User: The target is an acylphosphatase from Halomonadaceae, and the binder is an antibody Fv. Where do they meet?

Target: MRYMQARVIGHVQGVGFRQATAQRARELDVVGYARNCDDGSVEVGMAGSDDNVTTLIDWLETGSPSSRVDQVTSEEIAPQQWSDFQTG

Starting design: VH: QVQLVQSGAEVKKPGASVKVSCKASGYTFTEFDINWVRQAPGQGLEWMGWILPFYGITDYAQKVQGRVTMTADTSTSTAYMDLRSLRSDDTAVYYCARLRDYDSDDNTAVWGQGTTVTVSS VL: DIVMTQTPLSLSVTPGQPASISCKSSQSMDDKKSPPQLYWYLQKPGQPPQLLIYEVSNRASGVPDRFSGSGSGTDFTLKISRVEAEDVGIYYCMQEFMGRWTFGQGTKVEIK

The predicted pose of the binder on its target:
């Protein structure tokens, strides 16, 4: 079980990005969250297998159809108690 | 209501610079890009570039690359477009625009009223 | 660079009759994001552009249902089922790719 947090910078709010991230995460059996930040970025918390979390992070470079992703940064985080993928 | 309100008309001579302002209200300014589009008299729309206000990240159309600088002041919720080395063919109405917001009940794009820039000797 | 070509460049329409505007891209939009980032704008006389259609076929908020969009690949169409006097203006298609916008040259719609 790998625990990661990413920050996605670009035109990523108001474009269905959190919803698309949630859909992709559920397809990959990744739990966590996606939330809009006041600076226009989206923060994504992820827990799943090494391969599936890596796949989701790679997908964040693409994002939803209407989005433009300029930068994705990620870091490992402490274990979390998530049961599902939430948008919030 | 979401609004973009632009600065007033400008008359400039060739070789000068112009700085057009675009003040945003009714939404969190740092959450969305501001795009700039111009329209020469009797001509179509021409995209000039965008700015991501919080980070200051920009991309410019090739035709204006090197002459344009887009900036944002997050404390005043105002975007700026500075066009240098003006030529007569820069005469146009300049618009700022914010893309639609999927999460809003009023899911439409928002455009400023336009700023006329006339470059004449 | 992608070029967006509109036809016709001008339309004169009897009130109540349909109108159709074509927009062709110089490159297929099939190998870009899905749905295609293809938009239609109306610029009424003396006004800034207003969004009519986003992502090929979705009407923006407040846009009457007499406006519809369709298409795929390189070929996109805006239809107005019954043209009204308030529909007068210049219609633009626009595509977006990686944050860059390209407009068609515009189609002027007038009432006979």
């Amino acid at each position: 079980m790998r625990y990661m947090q990413a920050r996605v910078i670009g035109h990523v709010q108001g474009v269905g990005f959190r919803q698309a991230t949630a859909q992709r995460a559920r397809e990959l059996d990744v739990v966590g969250y996606a939330r809009n930040c006041d600076d226009g970025s989206v923060e994504v918390g992820m827990a799943g297998s090494d391969d599936n979390v890596t796949t989701l992070i790679d997908w964040l470079e693409t994002g939803s159809p209407s989005s433009r992703v300029d930068q994705v940064t990620s870091e490992e985080i402490a274990p979390q108690q998530w049961s599902d993928f939430q948008t919030g | 209501q979401v609004q973009l309100v632009q600065s007033g008309a400008e008359v400039k001579k060739p070789g000068a610079s112009v700085k057009v302002s675009c003040k945003a209200s009714g939404y969190t300014f740092t959450e969305f890009d501001i795009n700039w589009v111009r329209q020469a008299p009797g001509q179509g729309l021409e995209w000039m570039g965008w700015i991501l206000p919080f980070y200051g990240i920009t991309d410019y159309a090739q035709k204006v690359q090197g002459r344009v600088t887009m900036t944002a002041d997050t404390s005043t919720s105002t975007a700026y477009m500075d066009l240098r080395s003006l030529r007569s063919d820069d005469t146009a109405v300049y618009y700022c625009a914010r893309l639609r917001d999927y999460d809003s009940d009023d899911n439409t794009a928002v455009w400023g009223q336009g700023t006329t820039v006339t470059v004449s000797s | 660079d992608i070029v967006m070509t509109q036809t016709p460049l001008s339309l004169s329409v009897t009130p109540g009759q349909p109108a159709s505007i074509s927009c062709k891209s110089s490159q297929s939009m099939d190998d870009k994001k899905s749905p295609p980032q293809l938009y239609w704008y109306l610029q009424k006389p003396g006004q800034p552009p207003q969004l009519l259609i986003y992502e090929v076929s979705n009407r923006a908020s407040g846009v009457p249902d007499r406006f519809s969009g369709s298409g795929s690949g390189t070929d996109f169409t805006l239809k107005i089922s019954r043209v009204e006097a308030e529909d007068v203006g210049i219609y633009y298609c626009m595509q977006e790719f990686m944050g860059r916008w390209t407009f068609g040259q515009g189609t002027k719609v007038e009432i006979k």

Advisor: The site centers on target H11, the Q13–G16 loop, D38, D39 and the S64–R68 stretch. Numbering is sequential along each chain, and binder residues are marked heavy or light. All structures and binding effects here are computed predictions, so experiments might show something different.

User: What does light M98K do?

Advisor: It scores far below the starting design. Light M98, in CDR-L3, only grazes target R68, and with lysine there is no reliable predicted complex. Repulsion between the positive side chains is one possible reason. The start remains the running best.

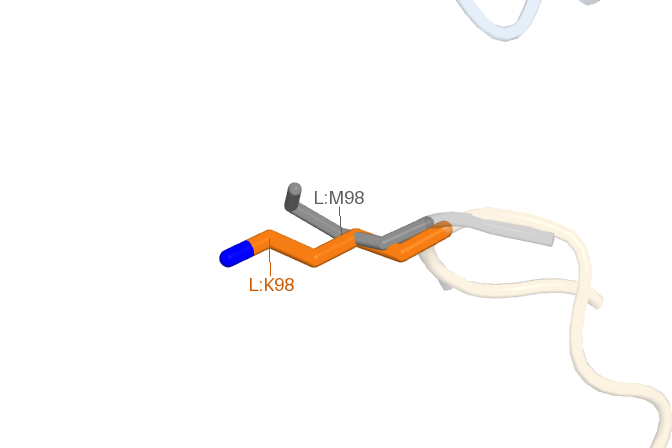
Light M98K, with the old side chain gray and the new one orange; target residues, blue in these close-ups, are too distant to be drawn here. Dashes in these pictures mark polar contacts in a single prediction; the discussion ignores those that don't recur across predictions.

User: And heavy D33W+D103S?

Advisor: This variant is expected to be a much weaker binder than the start. Heavy D33 in CDR-H1 lies against target H11 and pairs with target R68, while heavy D103 in CDR-H3 pairs with target R18. Removing both charges and adding a bulky ring leaves no dependable pose, though neither replacement can be blamed alone.

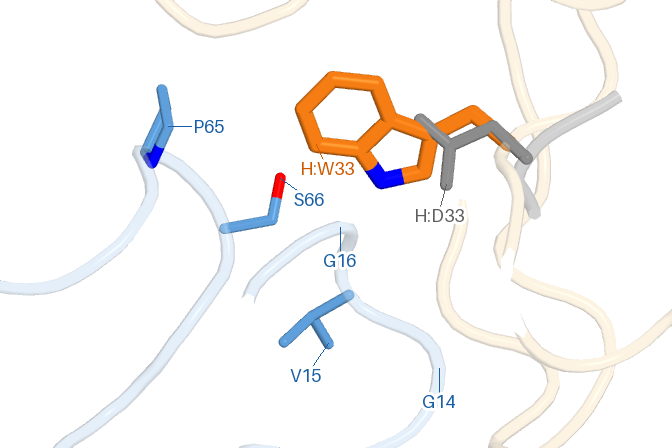
Heavy D33W near target G14, V15, G16, P65 and S66, with the old binder laid onto the new pose.

User: How about heavy T30A + light Y39W?

Advisor: The pair falls far below the start. Heavy T30 hydrogen-bonds to the backbone of target D38 and rests on target D39; light Y39 just brushes target S66. The variant cannot be placed with confidence, perhaps because alanine lacks the hydroxyl or tryptophan needs more room.

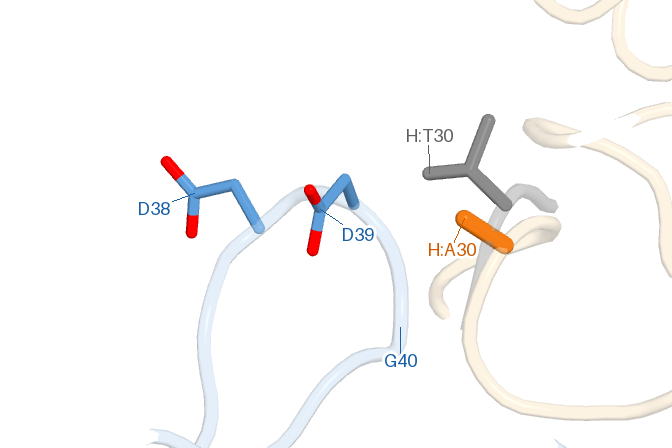
Heavy T30A beside target D38, D39 and G40.

User: What happens with heavy D101R?

Advisor: A much weaker binder is expected. Heavy D101 in CDR-H3 scarcely reaches target G14, so its contacts do not explain why reversing the charge leaves the pose uncertain.

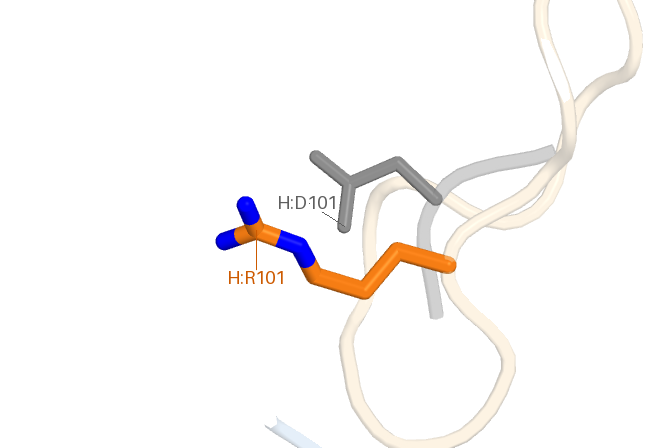
Heavy D101R, with the old binder laid onto the new pose and no target residue near enough to draw.

User: And its neighbor, heavy Y102E?

Advisor: It scores above the start and becomes the running best. Like the tyrosine, glutamate makes a backbone hydrogen bond with target G14 and sits against target G14 and V15. It adds a hydrogen bond to the backbone of target G16. Backbone amides suit a carboxylate, which may outweigh small packing losses elsewhere, such as heavy F32 leaving target G14.

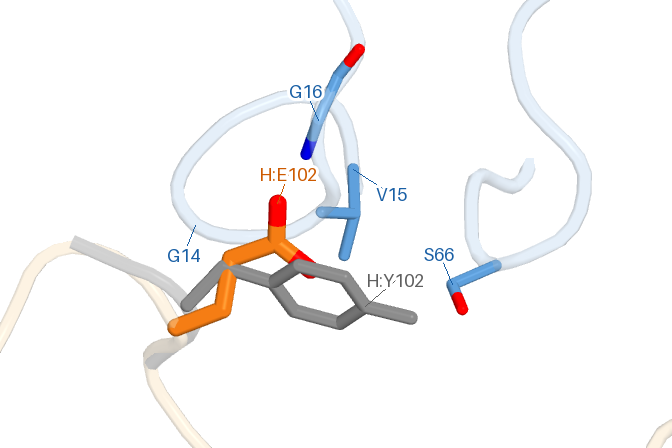
Heavy Y102E with target G14, V15, G16 and S66.

User: On that design, what about heavy D103E + light E55Y?

Advisor: This scores far below the running best. Heavy D103 forms a salt bridge with target R18, and light E55 in CDR-L2 hydrogen-bonds to target S66. Lengthening one acid and making the other aromatic could disturb either contact, and no trustworthy pose emerges.

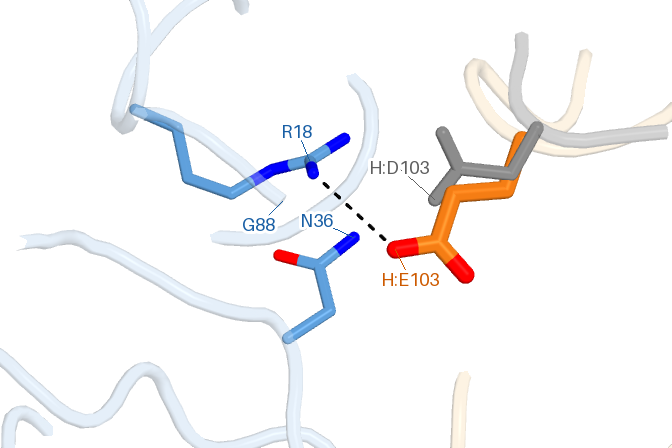
Heavy D103E near target R18, N36 and G88, with the old binder laid onto the new pose.

User: What about light E55Y alone?

Advisor: It too is expected to be a much weaker binder, again without a reliable pose. Tyrosine may be a poor substitute for the smaller, charged glutamate beside target S66. This replacement could account for the previous result, leaving the effect of heavy D103E unknown.

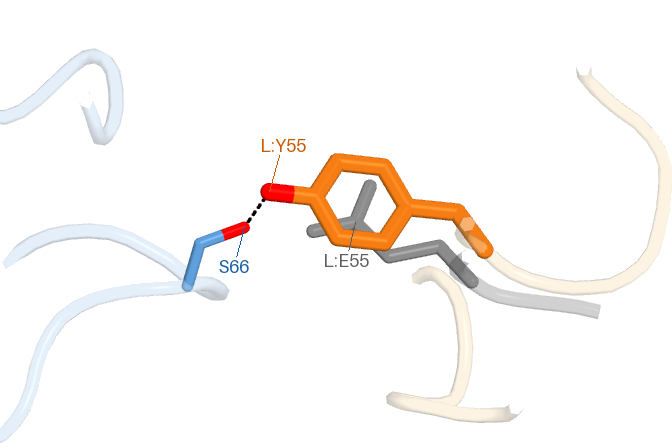
Light E55Y next to target S66.

User: How does light K33Y fare?

Advisor: It scores far above the running best and is carried forward. In CDR-L1, the lysine hydrogen-bonds to the backbone of target T62, S64 and S67. Tyrosine instead lies across a helical patch of target A20, Q23, R24, E27 and W59, hydrogen-bonding to target E27. The ring probably helps by covering nonpolar surface while its hydroxyl finds a polar partner.

The pose also shifts. Heavy D33 trades its salt bridge with target R68 for a hydrogen bond to target H11, heavy W50 settles against that histidine, and heavy E31 gains a backbone bond with target D38.

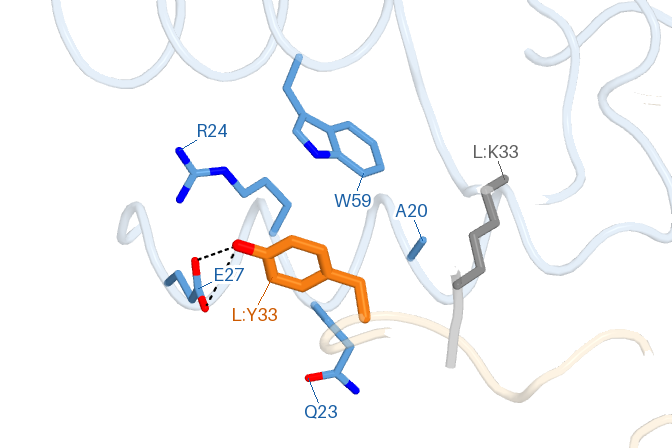
Light K33Y among target A20, Q23, R24, E27 and W59, with the old binder laid onto the new pose.

User: What does light M98K do in this setting?

Advisor: It scores about level with the running best and is not kept. Light M98 now shares a backbone hydrogen bond with target P65. Lysine retains it and adds bonds to the backbone of target T62 and S66, without net benefit. The shifted pose may be why a previously costly replacement is tolerated.

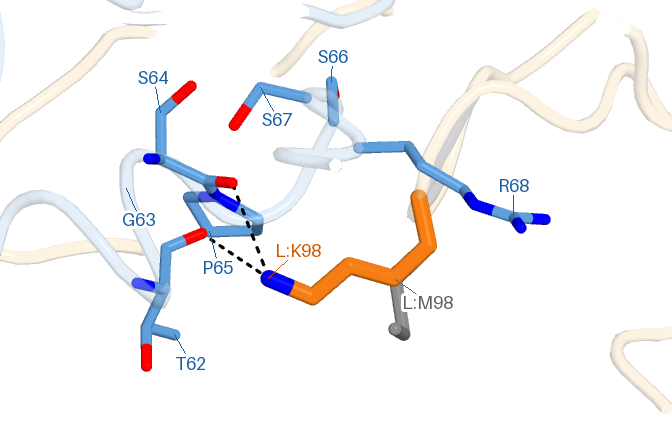
Light M98K along the target stretch from T62 to R68.

User: And heavy D33S+L52N?

Advisor: That is expected to be a weaker binder. Heavy S33 keeps the hydrogen bond to target H11 but loses the packing against it. In CDR-H2, heavy L52 covers target G10, whereas asparagine bonds to the backbone of target D39. Polar contacts seem not to repay the lost packing, although the two effects cannot be separated.

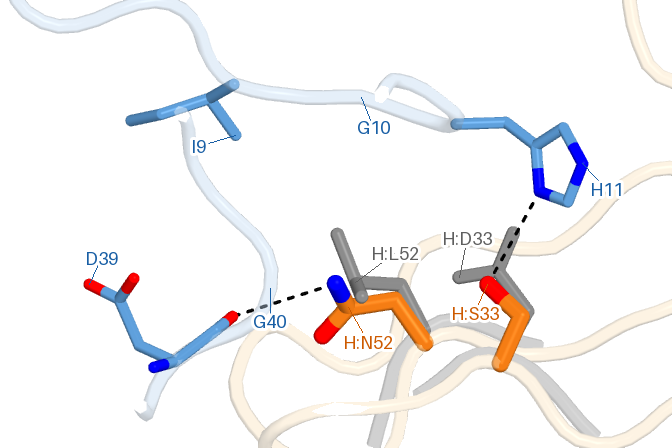
Heavy D33S+L52N with target I9, G10, H11, D39 and G40.

User: What comes of heavy T28N + light Y39G?

Advisor: Predicted binding is about unchanged, and the running best stays. Threonine and asparagine at heavy 28 both only skim target D38. Light Y39 has a glancing contact with target G14, and glycine has no steady one. Both positions appear peripheral in this design.

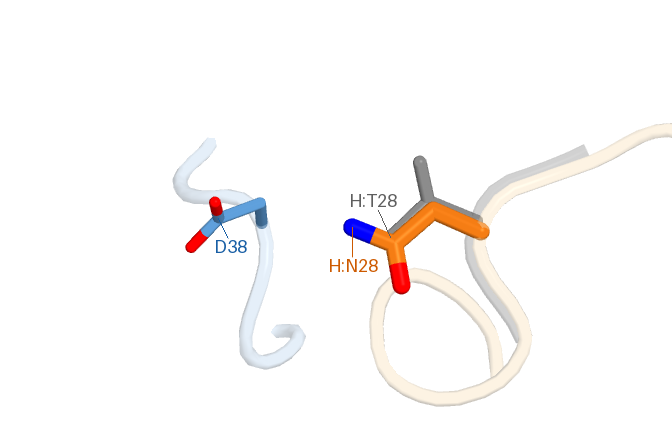
Heavy T28N beside target D38.

User: How about heavy Y55R+I57L?

Advisor: This CDR-H2 variant scores far below the running best. Heavy Y55 lies against target I9 and D39 and hydrogen-bonds to the latter; arginine keeps only the target I9 contact. Heavy I57 rests on target D70, which leucine hardly reaches. Shape may matter more here than offering a positive charge to nearby acids, but either replacement could drive the loss.

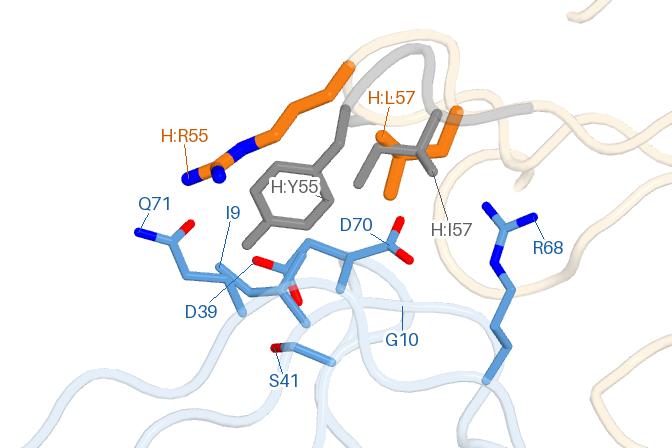
Heavy Y55R+I57L near target I9, G10, D39 and D70.

User: And light P35A+G99T?

Advisor: A weaker binder is expected. Light P35 touches target Q19, while alanine holds no steady contact. Light T99 keeps glycine's backbone bond with target S66 and adds packing against target H11, S67 and R68. Meanwhile, heavy D59 loses its salt bridge with target R68, and heavy I57 leaves target D70. Threonine may displace useful contacts, or removing proline may loosen CDR-L1.

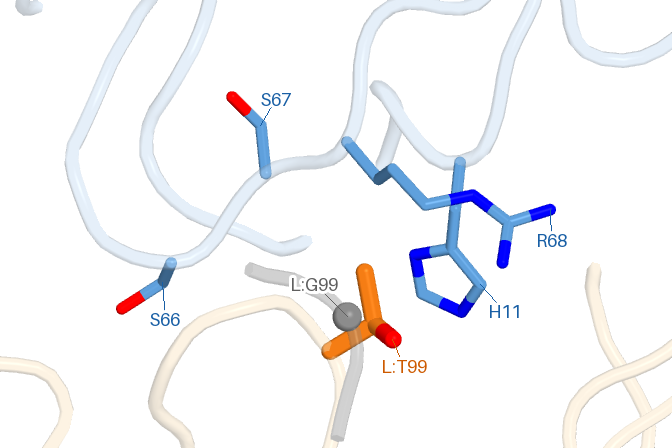
Light G99T with target H11, S66, S67 and R68.

User: What does heavy W50Y+L99V do?

Advisor: It scores about the same as the running best and is not carried forward. Tyrosine at heavy 50 sits against target H11 as tryptophan does, suggesting that either ring serves. Heavy 99 in CDR-H3 makes only marginal contact as leucine or valine.

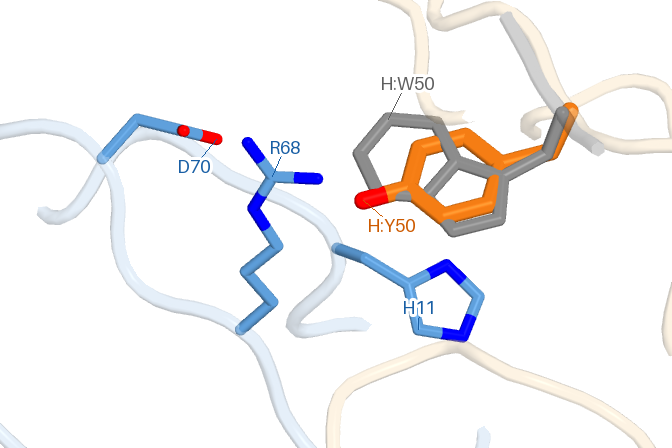
Heavy W50Y near target H11, R68 and D70.

User: How does light S34Y compare?

Advisor: It is expected to be a much weaker binder than the running best. Light S34 fits against target G16 and A20. Tyrosine also reaches target F17, W59, G63, S64 and P65, but light P35 comes off target Q19 and light E96 loses packing against target S66. The wider contact does not explain the drop; possibly the ring crowds a space better suited to serine.

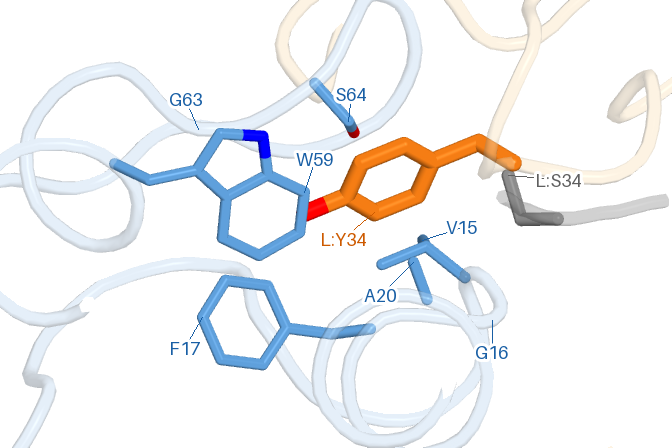
Light S34Y among target G16, F17, A20, W59, G63 and S64.

User: What about heavy E31G + light E96I?

Advisor: This variant scores above the running best and takes its place. Heavy G31 keeps the backbone hydrogen bond with target D38 while removing an acidic side chain pressed against that acid. In CDR-L3, light I96 gives up glutamate's contacts with target H11, keeps those with target S66 and adds nonpolar packing against target V15. Light Y39 also gains a bond to the backbone of target G14. Less repulsion and a better hydrophobic match are both plausible, but neither is isolated.

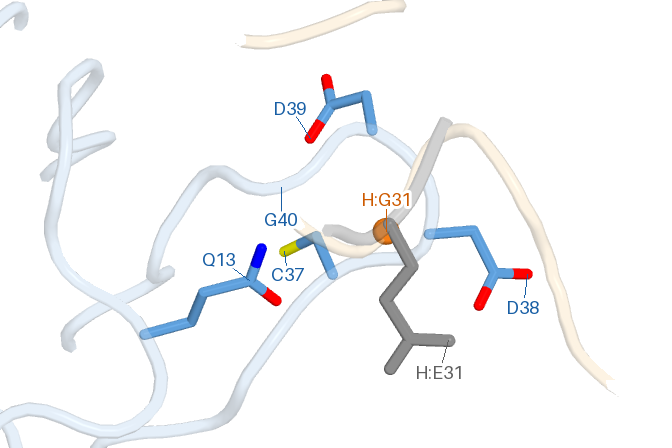
Heavy E31G beside target Q13, C37, D38, D39 and G40.

User: And light D31M+Y33A?

Advisor: It scores below the running best. Light 31 contacts target P65 as either residue, but light A33 only grazes the helix, losing tyrosine's broad packing and its hydrogen bond to target E27. Light K32 also loses its salt bridge with target E27, and light R100 ends up near the like-charged target R68. The missing ring is a likely cause, though methionine may contribute.

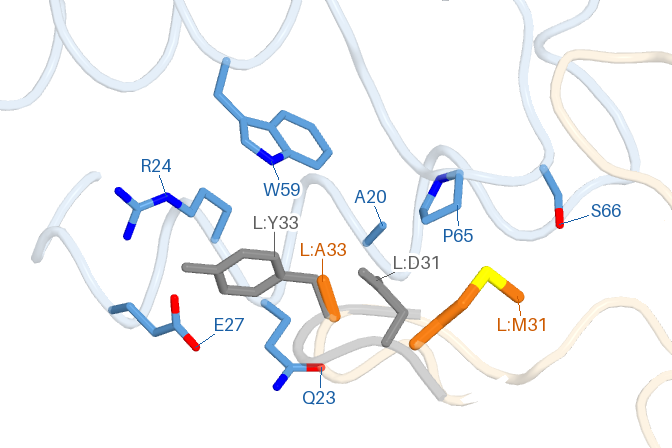
Light D31M+Y33A with target A20, Q23, R24, E27, W59 and P65.

User: Which design ranks highest overall?

Advisor: The one carrying heavy E31G+Y102E and light K33Y+E96I. It is expected to be a much stronger binder than the start, and its interface is predicted with confidence.

Final design: VH: QVQLVQSGAEVKKPGASVKVSCKASGYTFTGFDINWVRQAPGQGLEWMGWILPFYGITDYAQKVQGRVTMTADTSTSTAYMDLRSLRSDDTAVYYCARLRDEDSDDNTAVWGQGTTVTVSS VL: DIVMTQTPLSLSVTPGQPASISCKSSQSMDDKYSPPQLYWYLQKPGQPPQLLIYEVSNRASGVPDRFSGSGSGTDFTLKISRVEAEDVGIYYCMQIFMGRWTFGQGTKVEIK

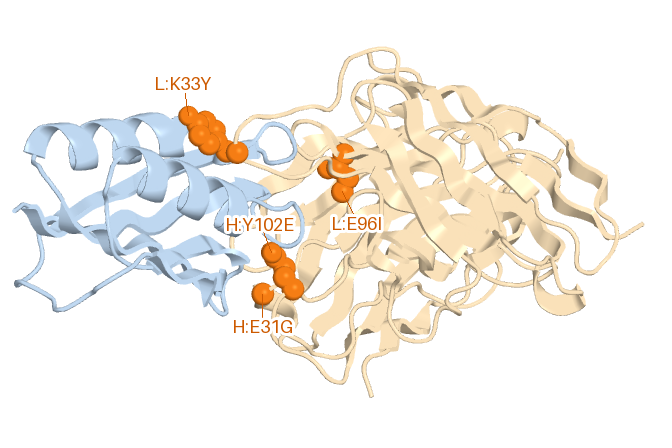
The whole final complex, with the target pale blue, the binder pale orange and side chains that differ from the start as orange spheres.

User: So what does this target want from a binder?

Advisor: The predictions most clearly favor tyrosine at light 33, covering the patch around target A20 and W59 and bonding to target E27. They also favor glutamate at heavy 102, which in the final design meets the backbone of target G14 and joins heavy D103 in pairing with target R18.

Evidence from paired replacements is less direct. It favors heavy D33 and an aromatic ring at heavy 50 against target H11, with heavy L52, Y55 and I57 fitted to target I9, G10, D39 and D70. Glycine at heavy 31 beside target D38 is favored together with isoleucine at light 96 against target V15.

The predictions argue against tyrosine at light 34 and, at least before the pose shifts, tyrosine at light 55 or arginine at heavy 101. Extra contacts alone do not raise a variant's standing: the favored side chains suit their local patch while leaving the neighboring loops room to engage.